# Substitutions in a minibinder against flavin reductase

The starting design is a 64-residue minibinder with four helices, and modelling leaves it uncertain how it sits on its target, a flavin reductase from Alphaproteobacteria. All structures and binding effects here come from computed models of the interface, not from measurements.

Target sequence: MQHDTTGDPDLREAFLEGMSRSAASVSVVTTDGPAGRGGVTVSAMTSISVEGARPTMLTCLNASSSALPLVLENKCFCINVLRTGQTEIADVFSSRLPAPGGDKFNAVKTQTMATGAPRLTDALVSFDCRLISAERIGTHHICIGEVAAVITEHEGAPLLYGLRKYLRPEAH

Starting binder: SMLERQRAFAKDFGKDEKLRERTRKDHPETYKLILKYKDNPDDLTEEILDEYMRYLSYQSFGYG

Each candidate is compared with the baseline, the best design up to that point. Residues belong to the binder unless marked as the target's.

## R5Y

What happens when an aromatic ring replaces the arginine at position 5, in helix 1?

Prediction: The candidate is expected to bind worse, so R5 stays. Losing the positive charge may matter, but neither version is placed reliably enough for contacts to explain the result.

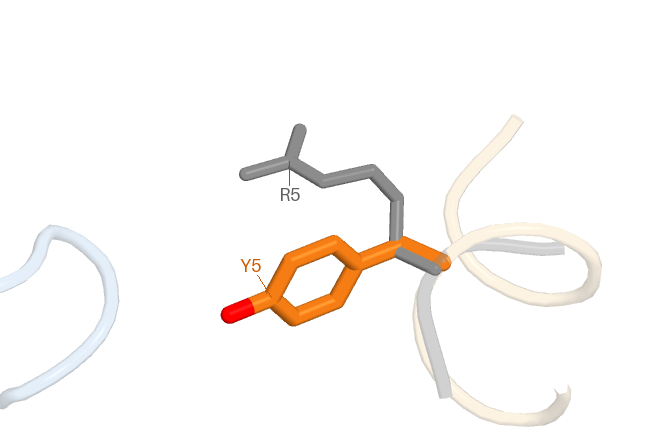
R5Y, with the old binder laid onto the new pose, the old side chain gray and the new one orange; target residues, blue in close-ups, are too distant to appear here. Only one of the repeated predictions is pictured each time, with dashes for its possible hydrogen bonds; a bond that most other predictions lack is treated as absent in the text.

## R5K

How does lysine fare at the same position?

Prediction: The substitution is tolerated in the model, without a gain, and R5 remains. The pose is still uncertain, though the contrast with tyrosine suggests that a flexible, positive side chain suits this site.

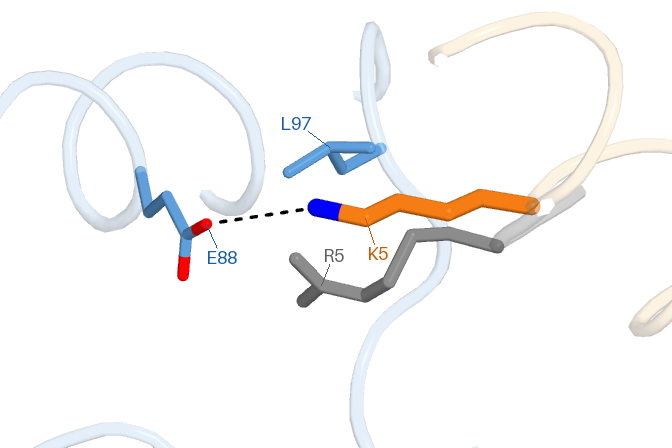
R5K beside target E88 and L97.

## L56Y

What follows from exchanging leucine for tyrosine in helix 4?

Prediction: The modelled interaction gets weaker, and the baseline keeps L56. Tyrosine's larger, stiffer side chain may be hard to accommodate, but there is no dependable pose to check this against.

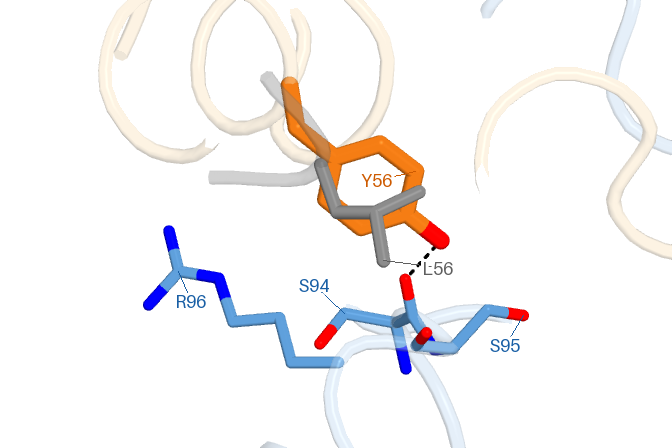
L56Y with target S94, S95 and R96.

## F9D

Does it matter if the phenylalanine at position 9 of helix 1 becomes aspartate?

Prediction: This is expected to hurt, so F9 stays. A broad nonpolar ring gives way to a small charged group that is costly to bury. That is a plausible cause, although neither design has a settled placement.

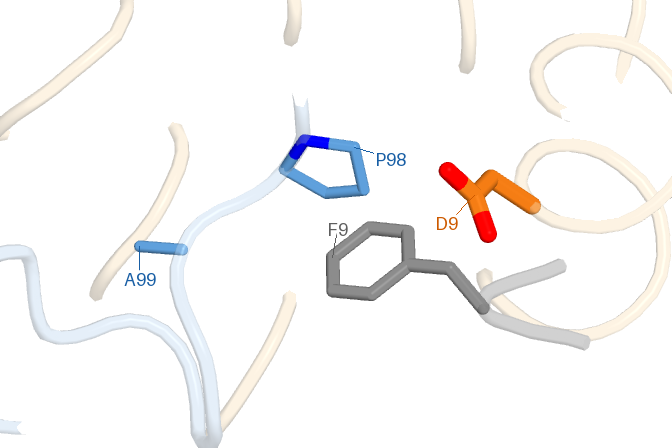
F9D near target P98 and A99.

## R22K

What does swapping one positive residue for another do in helix 2?

Prediction: Modelled binding is about the same, and R22 is retained. Lysine preserves the charge and much of arginine's reach, but the placement remains too uncertain to assign contacts.

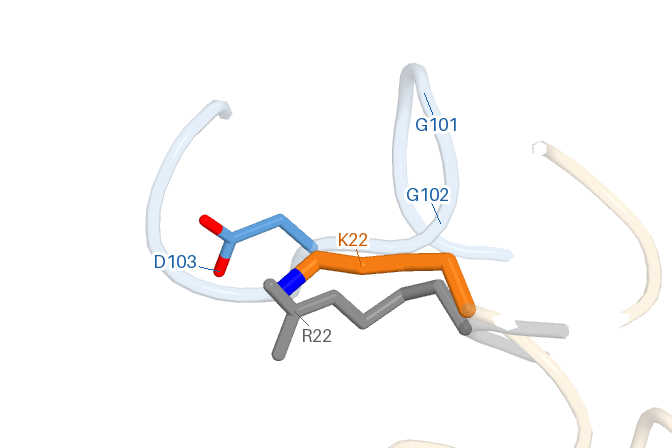
R22K alongside target G101, G102 and D103.

## D26N

What if the aspartate at position 26, in helix 2, becomes its neutral amide?

Prediction: The candidate is predicted to bind better and becomes the baseline. The binder now takes a well-defined pose, with N26 hydrogen bonding to the backbone of target G102. Asparagine can donate a hydrogen bond, and it removes a negative charge near target D103. Either may help in this particular sequence, though the earlier pose is too uncertain for a direct comparison.

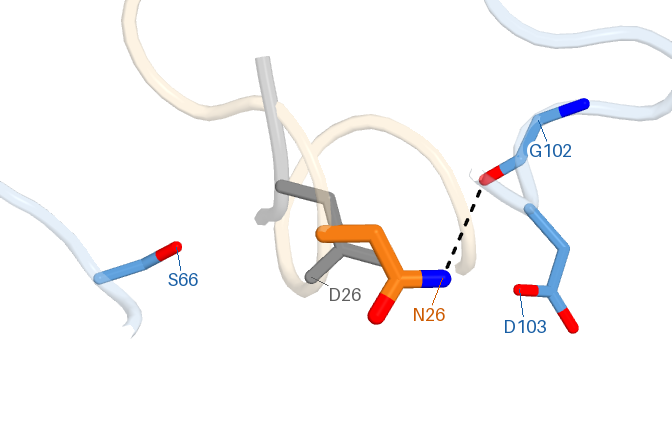
D26N with target S66, G102 and D103.

## H27D

Next door, in the loop after helix 2, how does aspartate compare with histidine?

Prediction: The modelled interaction gets much stronger, making D26N+H27D the baseline. H27 simply rests against target A99 and K104. D27 keeps those contacts and adds hydrogen bonds to target S95 and the backbone of target A99.

Elsewhere, T30 settles against target P98, while G64 loses a backbone hydrogen bond with target R164. A short polar side chain appears to fit this target loop better than a ring does.

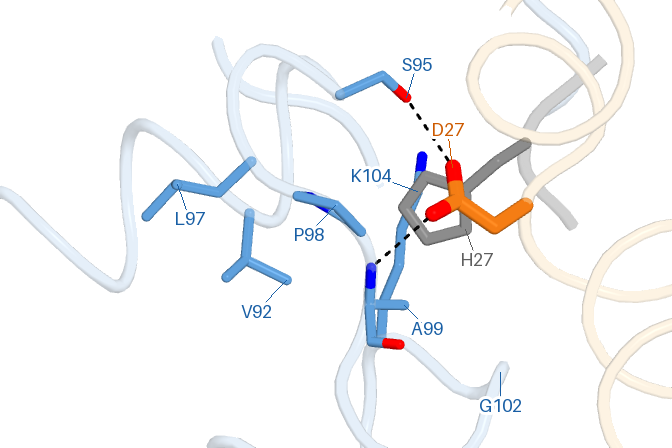
H27D among target residues including S95, P98, A99 and K104.

## G64S

What comes of giving the binder's last residue a small side chain?

Prediction: Little change in binding is expected, so G64 stays. Glycine only grazes target M19, whereas serine lies against target Y161. F61 also trades its packing against target S43 for a hydrogen bond from its own backbone to that residue. These shifts seem to offer no net benefit.

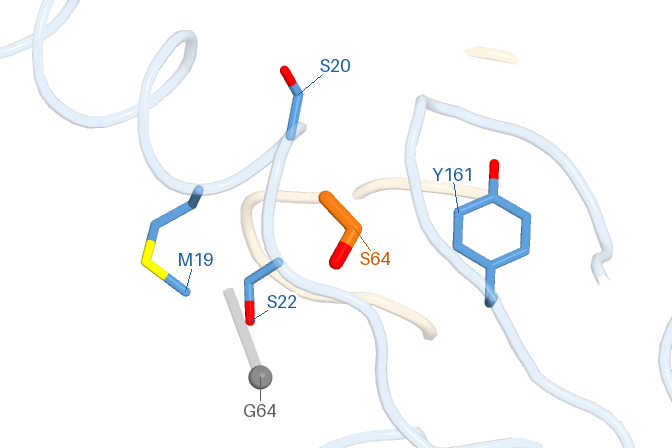
G64S, with the old binder overlaid on the new pose, near target M19, S20, S22 and Y161.

## N26D

With D27 in place, what does returning position 26 to aspartate do?

Prediction: The reversal is predicted to be tolerated, and the baseline keeps N26. In this baseline, N26 only brushes target G102, D103 and K104. Aspartate brings a like charge close to target D103, yet with no evident cost. The earlier advantage of asparagine therefore seems to depend on context, perhaps fading once D27 holds the target loop.

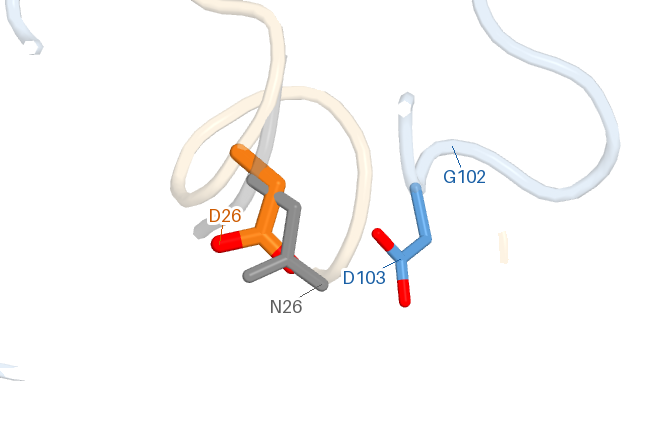
N26D next to target G102 and D103.

## N26Q

Does a longer amide at position 26 make a difference?

Prediction: Computed binding holds level, and N26 remains. Glutamine's extra methylene turns a glancing contact into packing against target D103. With three residues performing alike, this position appears permissive when D27 is present.

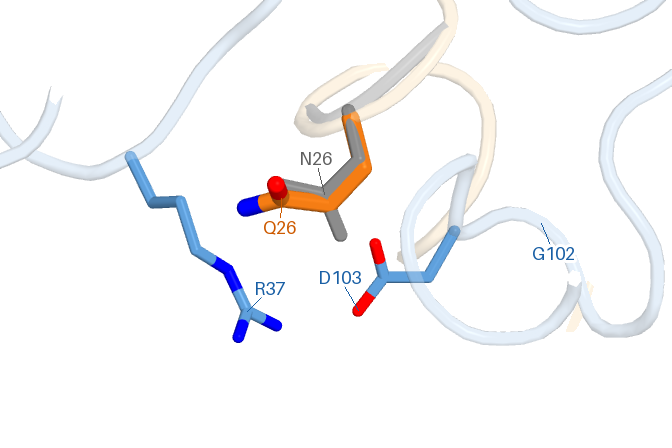
N26Q with target R37, G102 and D103.

## E29Y

In helix 3, what is the effect of replacing glutamate with tyrosine?

Prediction: The substitution is expected to be neutral and is not carried forward. E29 hardly reaches target S64 and S95, while Y29 hydrogen bonds to target S64. N26 and Y52 gain hydrogen bonds to the target backbone at G102 and S95, respectively, and Q59 switches from packing to hydrogen bonding with target N62. The new bonds may do little more than replace bonds to water.

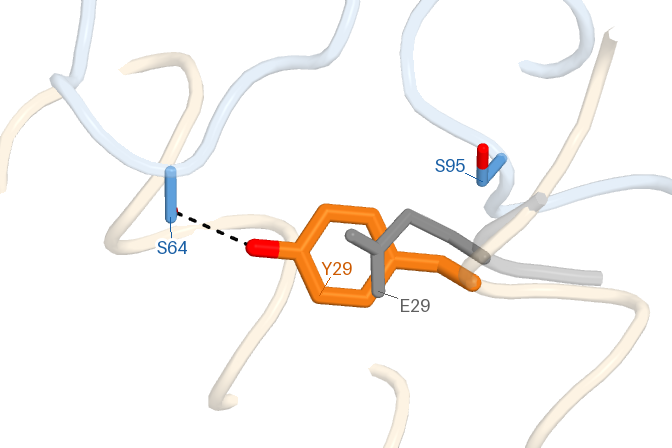
E29Y beside target S64 and S95.

## Y58F

What happens when the tyrosine at position 58, in helix 4, loses its hydroxyl?

Prediction: The candidate is predicted to bind about as well, so Y58 stays. Tyrosine skims target L16 and H140, whereas phenylalanine sits against target L16, and Q59 gains a hydrogen bond to target N62. The hydroxyl appears dispensable beside this nonpolar leucine.

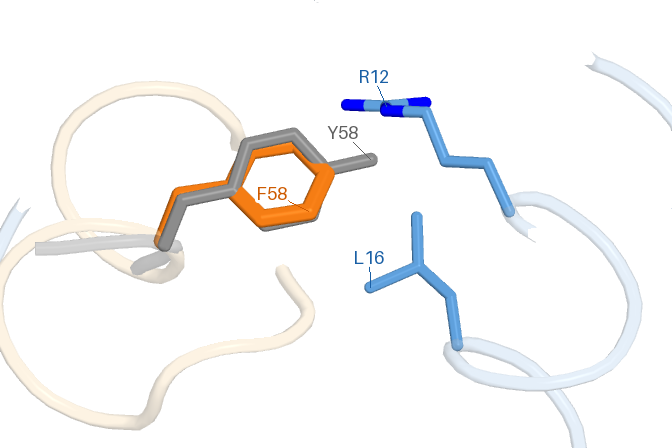
Y58F near target R12 and L16.

## F9A

How does the design respond when the ring at position 9 is trimmed to a methyl group?

Prediction: The substitution is predicted to be damaging, and F9 is kept. Alanine still touches target P98, as phenylalanine does, but offers less surface, and Q59 loses its packing against target N62. Aromatic rings stack well on proline, which could explain why both alanine and aspartate fall short.

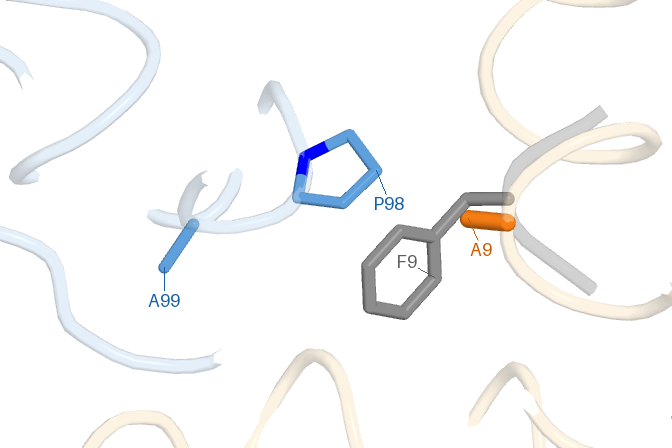
F9A with target P98 and A99.

## D27I

What does a branched, nonpolar side chain do at loop position 27?

Prediction: This candidate is expected to bind far worse, so D27 stays. Isoleucine lies against target G102 and K104 but cannot make aspartate's hydrogen bonds to target S95 and the target A99 backbone. T30 also loses contact with target P98. A bulky hydrocarbon probably fits poorly among these polar groups.

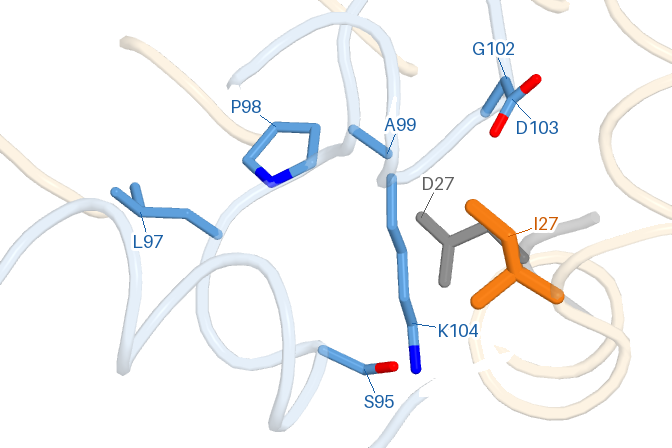
D27I among target residues including S95, P98, A99, G102 and K104.

## L56V

Back in helix 4, how does valine compare with leucine?

Prediction: The substitution is predicted to be advantageous, and D26N+H27D+L56V becomes the baseline. Both residues pack against target S95 and R96, so the contact changes lie elsewhere. D27 gains a salt bridge with target K104, N26 hydrogen bonds to the backbone of target G102, and Y52 to that of target S95. F61 gives up its packing against target S43.

A smaller side chain may let the binder seat more closely, consistent with the setback from tyrosine. The N26 and Y52 bonds are unlikely to be the whole explanation, since they also appear with E29Y.

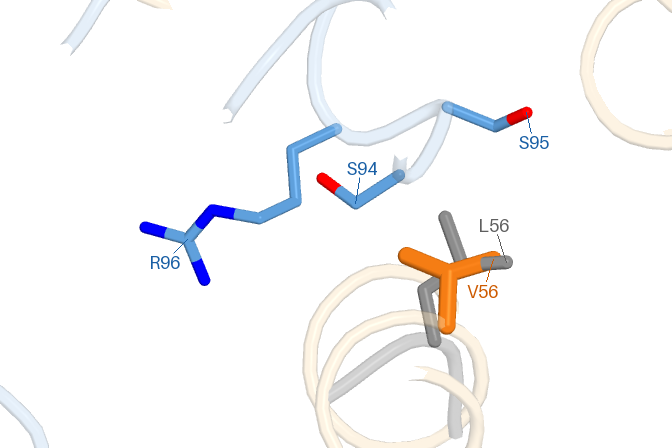
L56V beside target S94, S95 and R96.

## D27T

What if threonine takes the place of aspartate at position 27?

Prediction: The modelled interaction is essentially unchanged, and D27 is retained. Threonine keeps the packing against target K104 but loses the salt bridge, the hydrogen bond to target S95 and the contacts with target A99. The contacts do not explain why this costs so little. Taken with histidine and isoleucine, it suggests that small size and polarity matter more than charge.

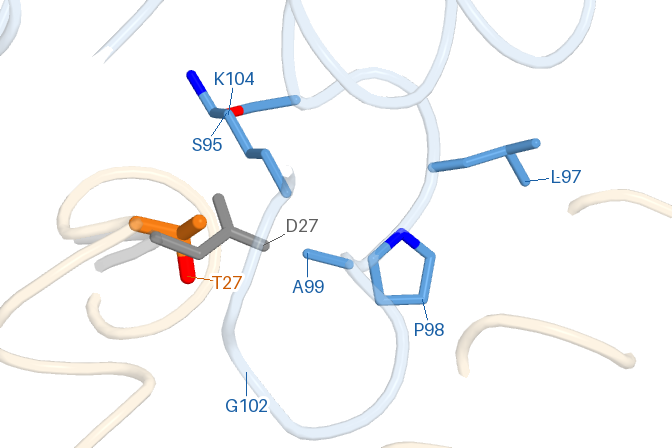
D27T with target residues including S95, A99 and K104.

## M2K

Near the start of helix 1, what follows from changing methionine to lysine?

Prediction: This is expected neither to help nor to hurt, so M2 stays. Both side chains rest against target L97. Lysine adds a salt bridge with target D91 but also approaches the positive target R96, so attraction and repulsion may cancel.

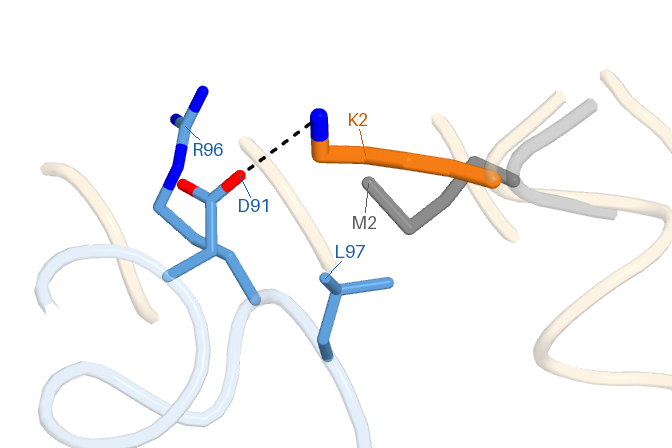
M2K near target D91, R96 and L97.

## The resulting design

The best design overall is D26N+H27D+L56V. It has a confidently modelled interface and is predicted to bind far better than the start.

Final binder: SMLERQRAFAKDFGKDEKLRERTRKNDPETYKLILKYKDNPDDLTEEILDEYMRYVSYQSFGYG

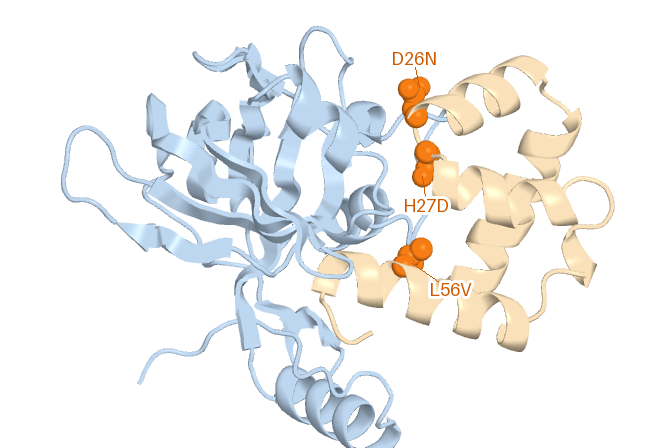
The whole final complex, with the target pale blue, the binder pale orange and the side chains that differ from the start as orange spheres.

## What this target wants from a binder

The predictions favor a close fit to the target stretch from S95 to K104. Binder position 27 does best with a small polar residue, aspartate or threonine. Position 56 favors compact valine against target S95 and R96, and position 9 favors phenylalanine against target P98. A positive side chain appears to suit position 5, where arginine forms a salt bridge with target E88 in the final model.

That model also has an aromatic patch: F61 meets target V26, T41, Y161 and Y166, and Y63 meets target L16, M19, S20, Y161 and R164. Neither is varied, so their importance is inferred from contacts alone. Positions 2, 22, 29, 58 and 64 accept the substitutions tried, as does 26 once D27 is present.

The predictions argue against histidine or isoleucine at 27, tyrosine at 5 or 56, and removing the ring at 9.